Scientist: The target is an N-acetyltransferase domain-containing protein from Enterobacterales: MNITVTDDLRPEDTEEIRNHLKVYNRQFVGDILNKNIGVFILDAQGNKVAGLTGNTVGHWLSIDLLWVSESLRGEGVGSKLIKAAEQQAISEGCKYARVDTFSFQARPFYEKQGYQLQMILHNAPIEHERYFFTKSLTD

The starting minibinder is: SEDDAAINVVLGRNPNGLPRHSFTFTVGGGLILFVIEQLPAPPDDRTDDEIVADLRRSARRIMRALRAMR

Computed backbone of the complex, before any changes:
């Protein structure tokens, strides 16, 4: 048995492991639909001025990134991006959504959108907290 | 419908040949672009016409929900 440690992780290494896990996981959940989603607001030149990225897997929407340019903040743009992602996830059969955010980012925003705090990581990334939220999309 | 005419749907593929579809519409003068990319997974059994219909249905729902927000 030869064990190798590297700080130079290549995308093909990650994909090889992911493929093995897909084969293993199929025994338990079958072939479930997995999609990336993006919701973007564009200016007249086609540049993104706000956006949300995430994915849908089975019953769950996972929100990864949410960004609104400074000039658009305070106008409900973030709420619109979240609503759009949630509506698409519902149409794909999702029942739940999750997101995590740091204590210095957007906790009140997600609570206002109906997300409920489920877990806190302390000292994350350092000296702060990381909040994990979920929301039921079917109620 | 007028909502359907306001929605542009594009079927496509990513460089790996997997489905990558999008739709656009305008709300309050802002252009919304929605992108949906399928990861390696079982084949989608829907026809192109069925996919377009489903995407238009999603776009209508989203567009109406966003227009109703304050």
């Amino acid at each position: 048995m030869n064990i190798t440690v590297t700080d130079d992780l290549r995308p093909e290494d990650t994909e090889e492991i992911r493929n093995h896990l897909k084969v293993y996981n199929r025994q338990f959940v079958g072939d479930i639909l997995n999609k990336n989603i993006g919701v973007f607001i564009l200016d007249a030149q086609g540049n993104k001025v706000a956006g949300l990225t995430g994915n849908t897997v089975g019953h769950w929407l996972s929100i990864d990134l949410l960004w609104v340019s400074e000039s658009l903040r305070g106008e409900g743009v973030g709420s619109k991006l979240i609503k759009a992602a949630e509506q698409q996830a519902i149409s794909e059969g999702c029942k739940y959504a999750r997101v995590d955010t740091f204590s210095f980012q957007a906790r009140p925003f997600y609570e206002k959108q109906g997300y409920q705090l489920q877990m806190i990581l302390h000292n994350a990334p350092i000296e702060h907290e990381r909040y994990f939220f979920t929301k039921s999309l079917t109620d | 419908s007028e909502d359907d005419a306001a929605i542009n749907v594009v079927l496509g593929r990513n460089p790996n040949g997997l489905p990558r579809h999008s739709f656009t519409f305008t709300v309050g003068g802002g252009l919304i672009l929605f992108v949906i990319e399928q990861l390696p997974a079982p084949p989608d059994d829907r026809t192109d016409d069925e996919i377009v219909a489903d995407l238009r249905r999603s776009a209508r729902r989203i567009m109406r929900a966003l227009r109703a927000m304050r």

Colleague: Every structure and binding outcome discussed here is computed rather than measured.

Scientist: Is the P40T version a better binder than the starting design?

Colleague: No, it's predicted to be a far poorer one. The binder's P40 sits in a loop and only grazes target K22. With threonine, the binder has no reliable placement. Proline's rigidity may matter in this sequence, but such a faint contact doesn't explain the loss. The start remains our baseline.

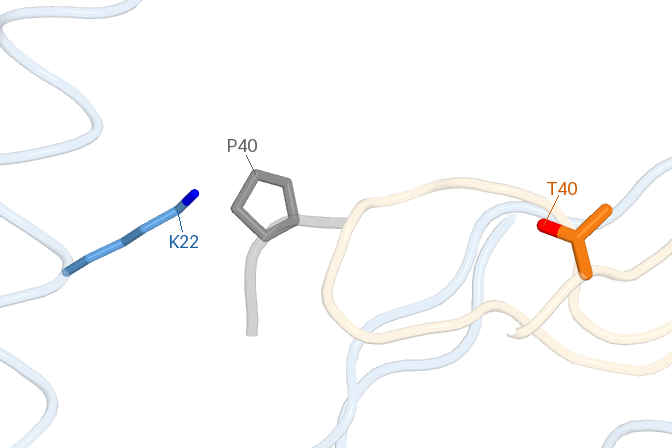
P40T near target K22, with the variant laid onto the earlier design's pose, the old side chain gray, the new one orange and the target blue. Each close-up shows one of several predicted models, with close polar atoms joined by dashes; the discussion ignores those that don't recur across predictions.

Scientist: How should L31V/F34V/S58R rank against the baseline?

Colleague: Below it in predicted binding. On the binder's third strand, L31 pairs with target L42, and F34 rests against target V39, A84 and Q88. In its second helix, S58 hydrogen-bonds to target Q88 and S91. The variant's pose is uncertain, and no single mutation can be blamed.

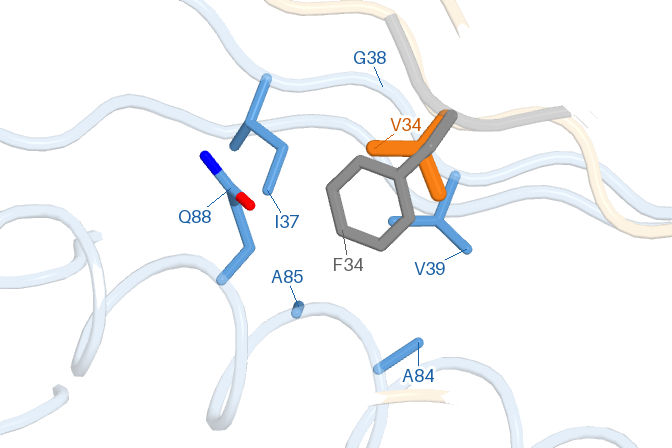
F34V with target I37, G38, V39, A84, A85 and Q88.

Scientist: How does L33F look for binding?

Colleague: Unremarkable, with predicted binding about the same. Either side chain lies against target F40 and L42, and the backbone hydrogen bond to F40 persists. Binder F34 picks up target I37, but the larger ring brings no clear advantage, so leucine stays.

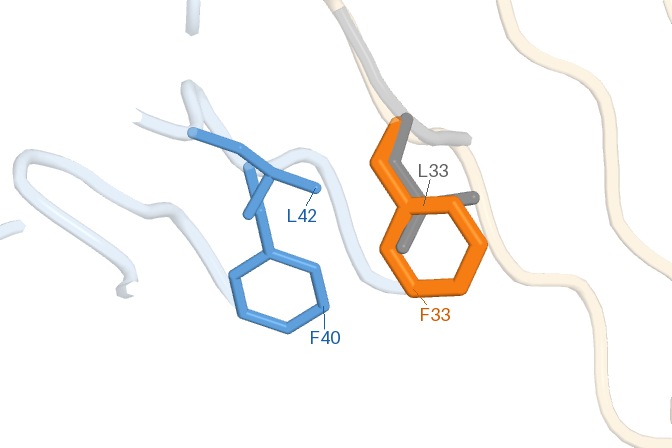
L33F beside target F40 and L42.

Scientist: With F23T, does the binder become less sticky toward the target?

Colleague: Yes, it's predicted to be less sticky. F23, on the binder's second strand, only brushes target Q88, yet the variant can't be placed with confidence. Perhaps the ring supports the binder's own fold, which these contacts can't establish.

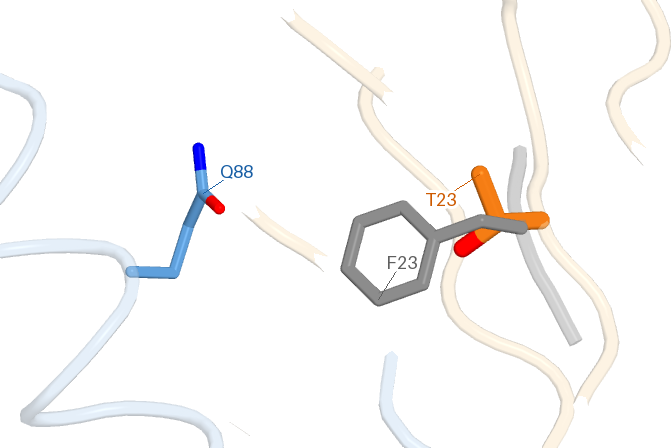
F23T near target Q88.

Scientist: What consequence does L33I have for binding?

Colleague: Essentially none is predicted. Isoleucine keeps the backbone bond to target F40 and the hydrophobic contact with F40 and L42. Elsewhere, binder F34 gains target A85, while binder I32 and A65 lose target I41 and K83, respectively. The baseline stands.

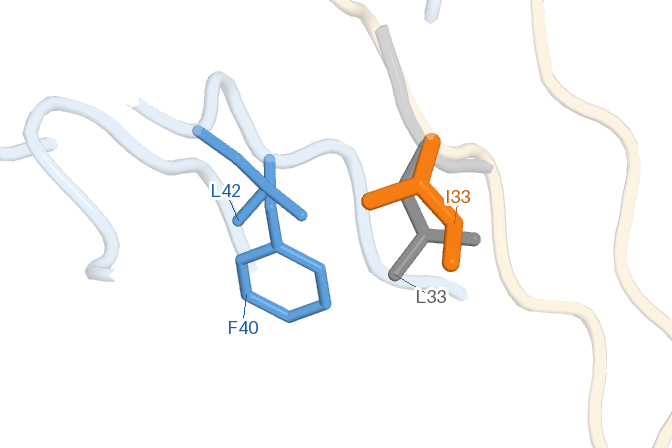
L33I with target F40 and L42.

Scientist: Suppose L66Q goes in. What happens to binding?

Colleague: Predicted binding decreases. L66, in the binder's second helix, leans on K80 and K83 of the target helix. Lysine has a long hydrocarbon stem, which probably suits leucine better than polar glutamine, though there's no dependable pose to confirm it.

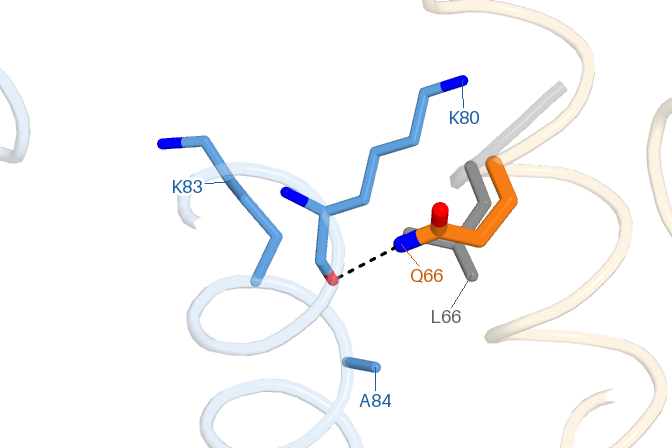
L66Q with target K80, K83 and A84.

Scientist: Is the V35Q version a better binder than the baseline?

Colleague: No, they're predicted to be on par, so valine stays. Glutamine preserves this strand position's backbone bond to target G38 and its contact with target F40, which may be why it's tolerated. Binder F34 gains target I37, and binder A65 loses target K83.

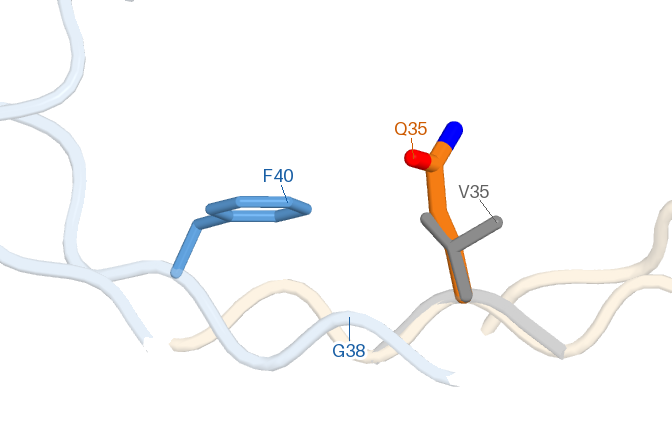
V35Q beside target G38 and F40.

Scientist: Where does L66E rank?

Colleague: Below the baseline in the predictions. Glutamate might seem a natural partner for target K80 and K83, but it yields no convincing complex. Both polar replacements fare worse, suggesting that leucine's nonpolar packing matters more here than complementary charge.

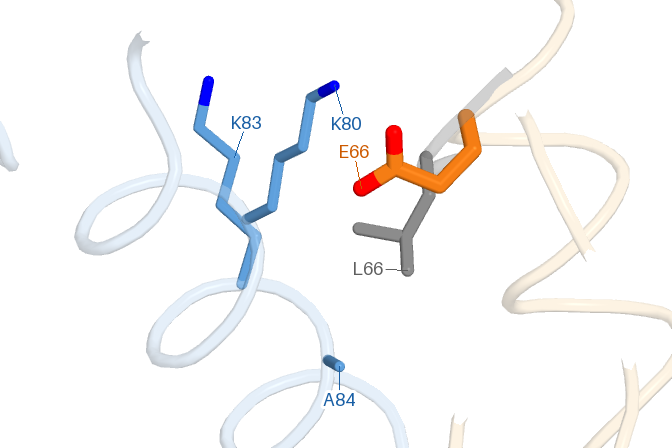
L66E with target K80, K83 and A84.

Scientist: How does P42V look?

Colleague: Very promising: predicted binding improves greatly. In the binder's loop, proline touches target D31, whereas valine reaches both D31 and L33 of the target. Binder F34 also gains target A85. The added hydrophobic contact, perhaps helped by a freer backbone, could explain the gain. P42V joins the baseline.

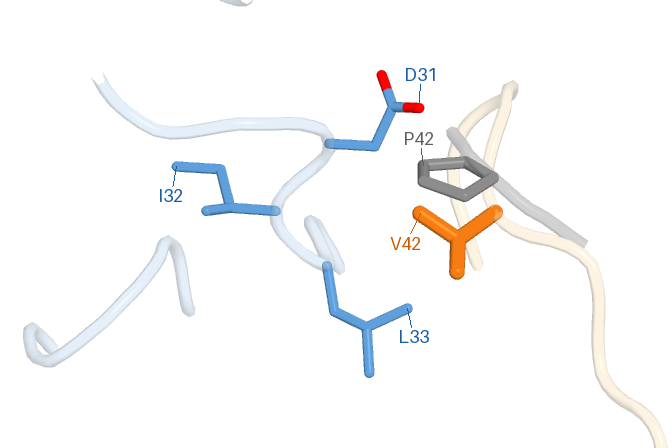
P42V with target D31, I32 and L33.

Scientist: Does F23I/L31D/L33V make that new baseline less sticky?

Colleague: Yes, as modelled. The binder's D31 and V33 keep their backbone bonds, but D31 loses the packing against target L42, and V33 keeps L42 while losing its packing against target F40. Binder I23 makes no lasting contact, and binder P40 gains target L33 and N34. Thinner hydrophobic cover along the strand is a plausible cause, though this trial doesn't separate the mutations.

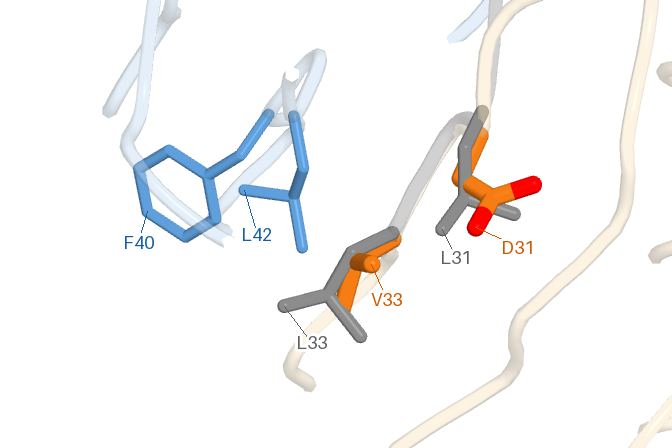
L33V and L31D beside target F40 and L42.

Scientist: What does E37A do to binding?

Colleague: Predicted binding becomes much weaker. In the baseline, E37 on the binder's third strand holds target N36 through both backbone and side-chain hydrogen bonding. Alanine keeps only the backbone link, so the side-chain bond appears to matter.

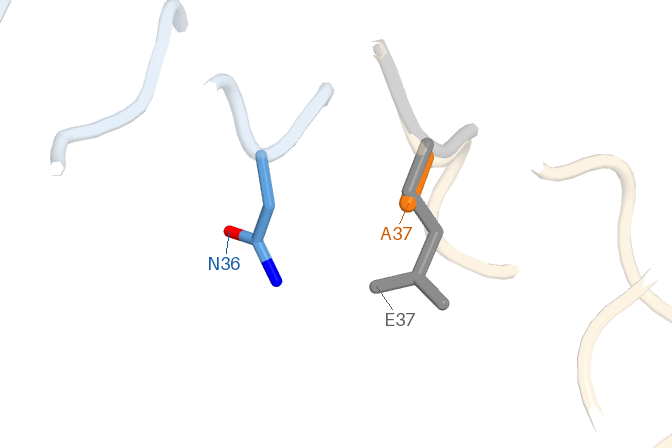
E37A beside target N36.

Scientist: If L33R/I36R/M69W is introduced, what happens?

Colleague: Computed binding falls sharply. In the baseline, binder L33 covers target F40 and L42, binder I36 meets target K35, I37 and Q88, and binder M69 lies on target S79, K80 and K83. Arginines and a bulky tryptophan may fit these sites poorly, but with no trustworthy pose the cause stays open.

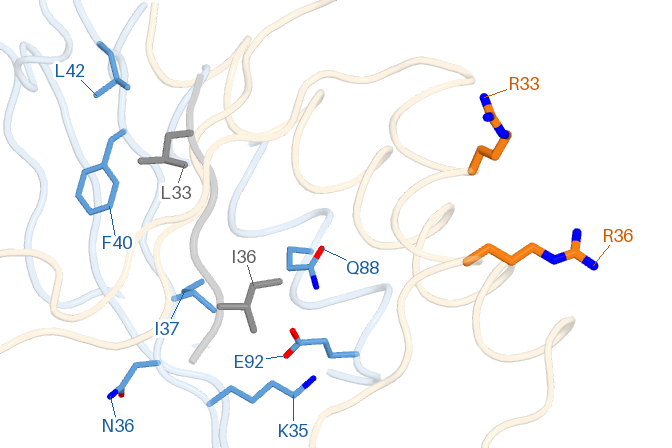
L33R and I36R, with the variant laid onto the earlier design's pose, near target K35, I37, F40, L42 and Q88.

Scientist: Is the L33P version a better binder?

Colleague: No, it's predicted to be far poorer. Proline lacks the amide hydrogen used in strand pairing, and the backbone bond to target F40 disappears, leaving only faint contact with F40 and I41. The binder shifts, its L31 loses both bond and packing with target L42, and its F34 loses target A85. The disruption seems to spread along the strand.

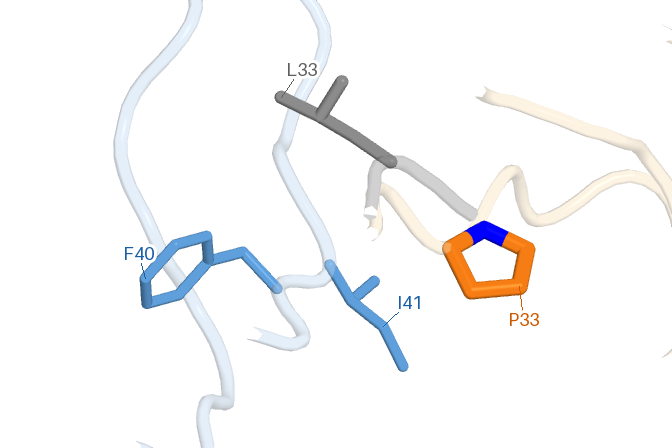
L33P near target F40 and I41, with the old binder laid onto the new pose.

Scientist: How should I36V/E37S/L39H be ranked?

Colleague: Below the baseline for predicted binding. The binder's shorter V36 keeps target K35 but loses I37 and Q88, and its S37 retains only the backbone bond to target N36. In the binder's loop, H39 keeps the links to target N34 and adds packing and a hydrogen bond with target K22. That apparently doesn't compensate. The loss at position 37 echoes E37A, though valine or histidine could also contribute.

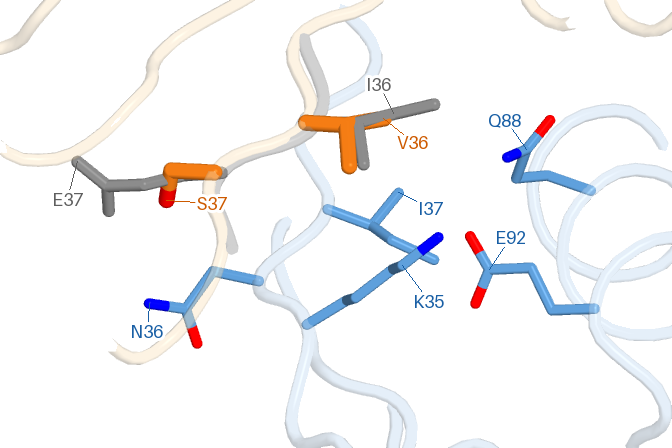
I36V and E37S with target K35, N36, I37, Q88 and E92.

Scientist: How does P40T look on the current baseline?

Colleague: Promising: predicted binding improves. Where proline only skims target K22, threonine hydrogen-bonds to the backbone of target I32 and N34 and nestles against N34. Binder L39 gains target K35, while binder F34 loses target A85. This mutation did badly in the first trial, and the only difference is P42V. Removing that nearby proline may let the loop bring threonine's hydroxyl into position. The baseline now carries both.

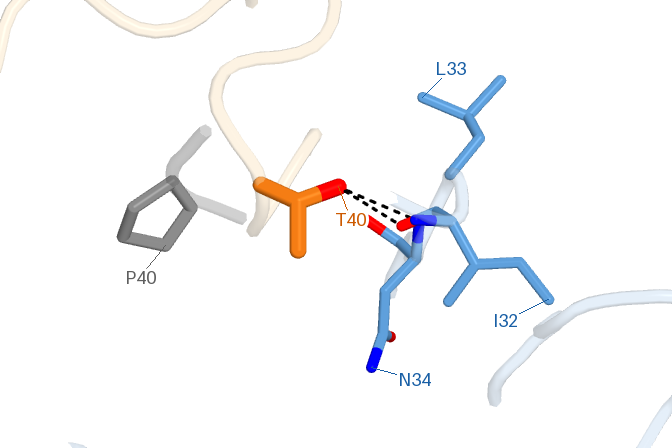
P40T with target I32, L33 and N34.

Scientist: With I36N/L39H/I62Y, does the binder become less sticky?

Colleague: Yes, far less, according to the prediction. In the baseline, binder I36 contacts target K35, I37 and Q88, binder L39 lies along target N34, K35 and N36, and I62 in the binder's helix meets target A84. More polar or bulkier replacements may spoil that packing, but the variant's placement is unresolved, as is each mutation's share.

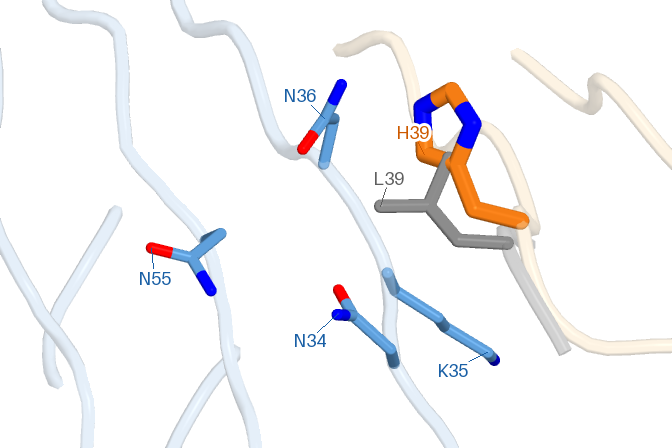
L39H with target N34, K35, N36 and N55.

Scientist: What consequence does G30L/L33E/F34V have?

Colleague: Predicted binding becomes stronger, and all three are kept. The binder's G30 has no stable contact, whereas leucine reaches from the strand to target I41 and K80. Binder E33 keeps its backbone bond to target F40 and its contact with L42, but stops packing against F40. Binder V34 keeps target V39 while losing A84 and Q88, and binder I36 loses target I37. The new leucine may outweigh these losses, but no trial isolates it.

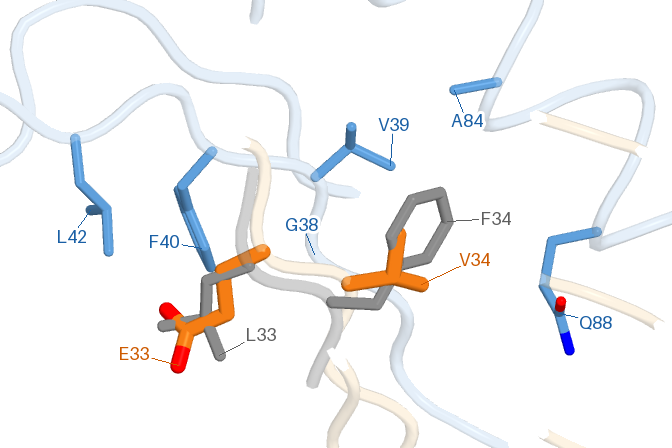
L33E and F34V with target G38, V39, F40, L42, A84 and Q88.

Scientist: Which design is best overall?

Colleague: The one carrying G30L/L33E/F34V/P40T/P42V, which has a confidently modelled interface and is predicted to bind far better than the start: SEDDAAINVVLGRNPNGLPRHSFTFTVGGLLIEVVIEQLTAVPDDRTDDEIVADLRRSARRIMRALRAMR

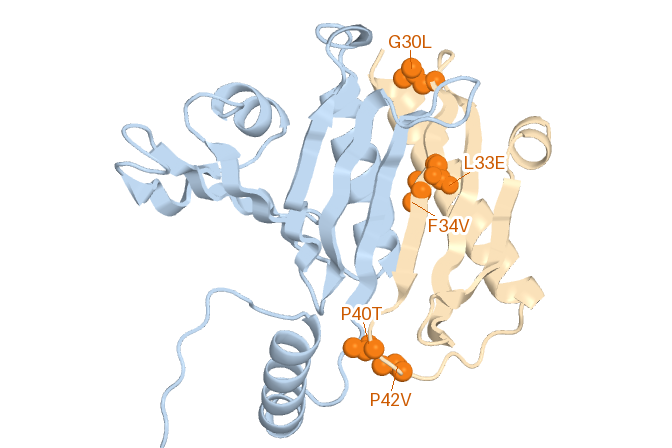
The whole final complex, with the target pale blue, the binder pale orange and the side chains that differ from the start as orange spheres.

Scientist: So what does this target want from a binder?

Colleague: The predictions favor a strand and adjoining loop whose backbone, at binder positions 31, 33, 35, 37 and 39, pairs with target L42, F40, G38, N36 and N34, respectively. Binder position 33 accepts several side chains, but avoid proline there. Position 35 takes valine or glutamine, and 37 favors a side chain that can hydrogen-bond to target N36, as glutamate does. The best design has aliphatic residues at 30, 31, 34, 36 and 39, although the evidence for each comes from combined mutations.

In the binder's loop, the predictions favor valine at 42 against target D31 and L33, and threonine at 40 bonding to the target backbone. Avoid that threonine while 42 is still proline.

Against the target helix, the favored design keeps binder S58 for hydrogen bonding and I62, A65, L66 and M69 for nonpolar packing. Avoid threonine at binder position 23, despite its slight contact, and avoid glutamine or glutamate at 66, even though it faces lysines.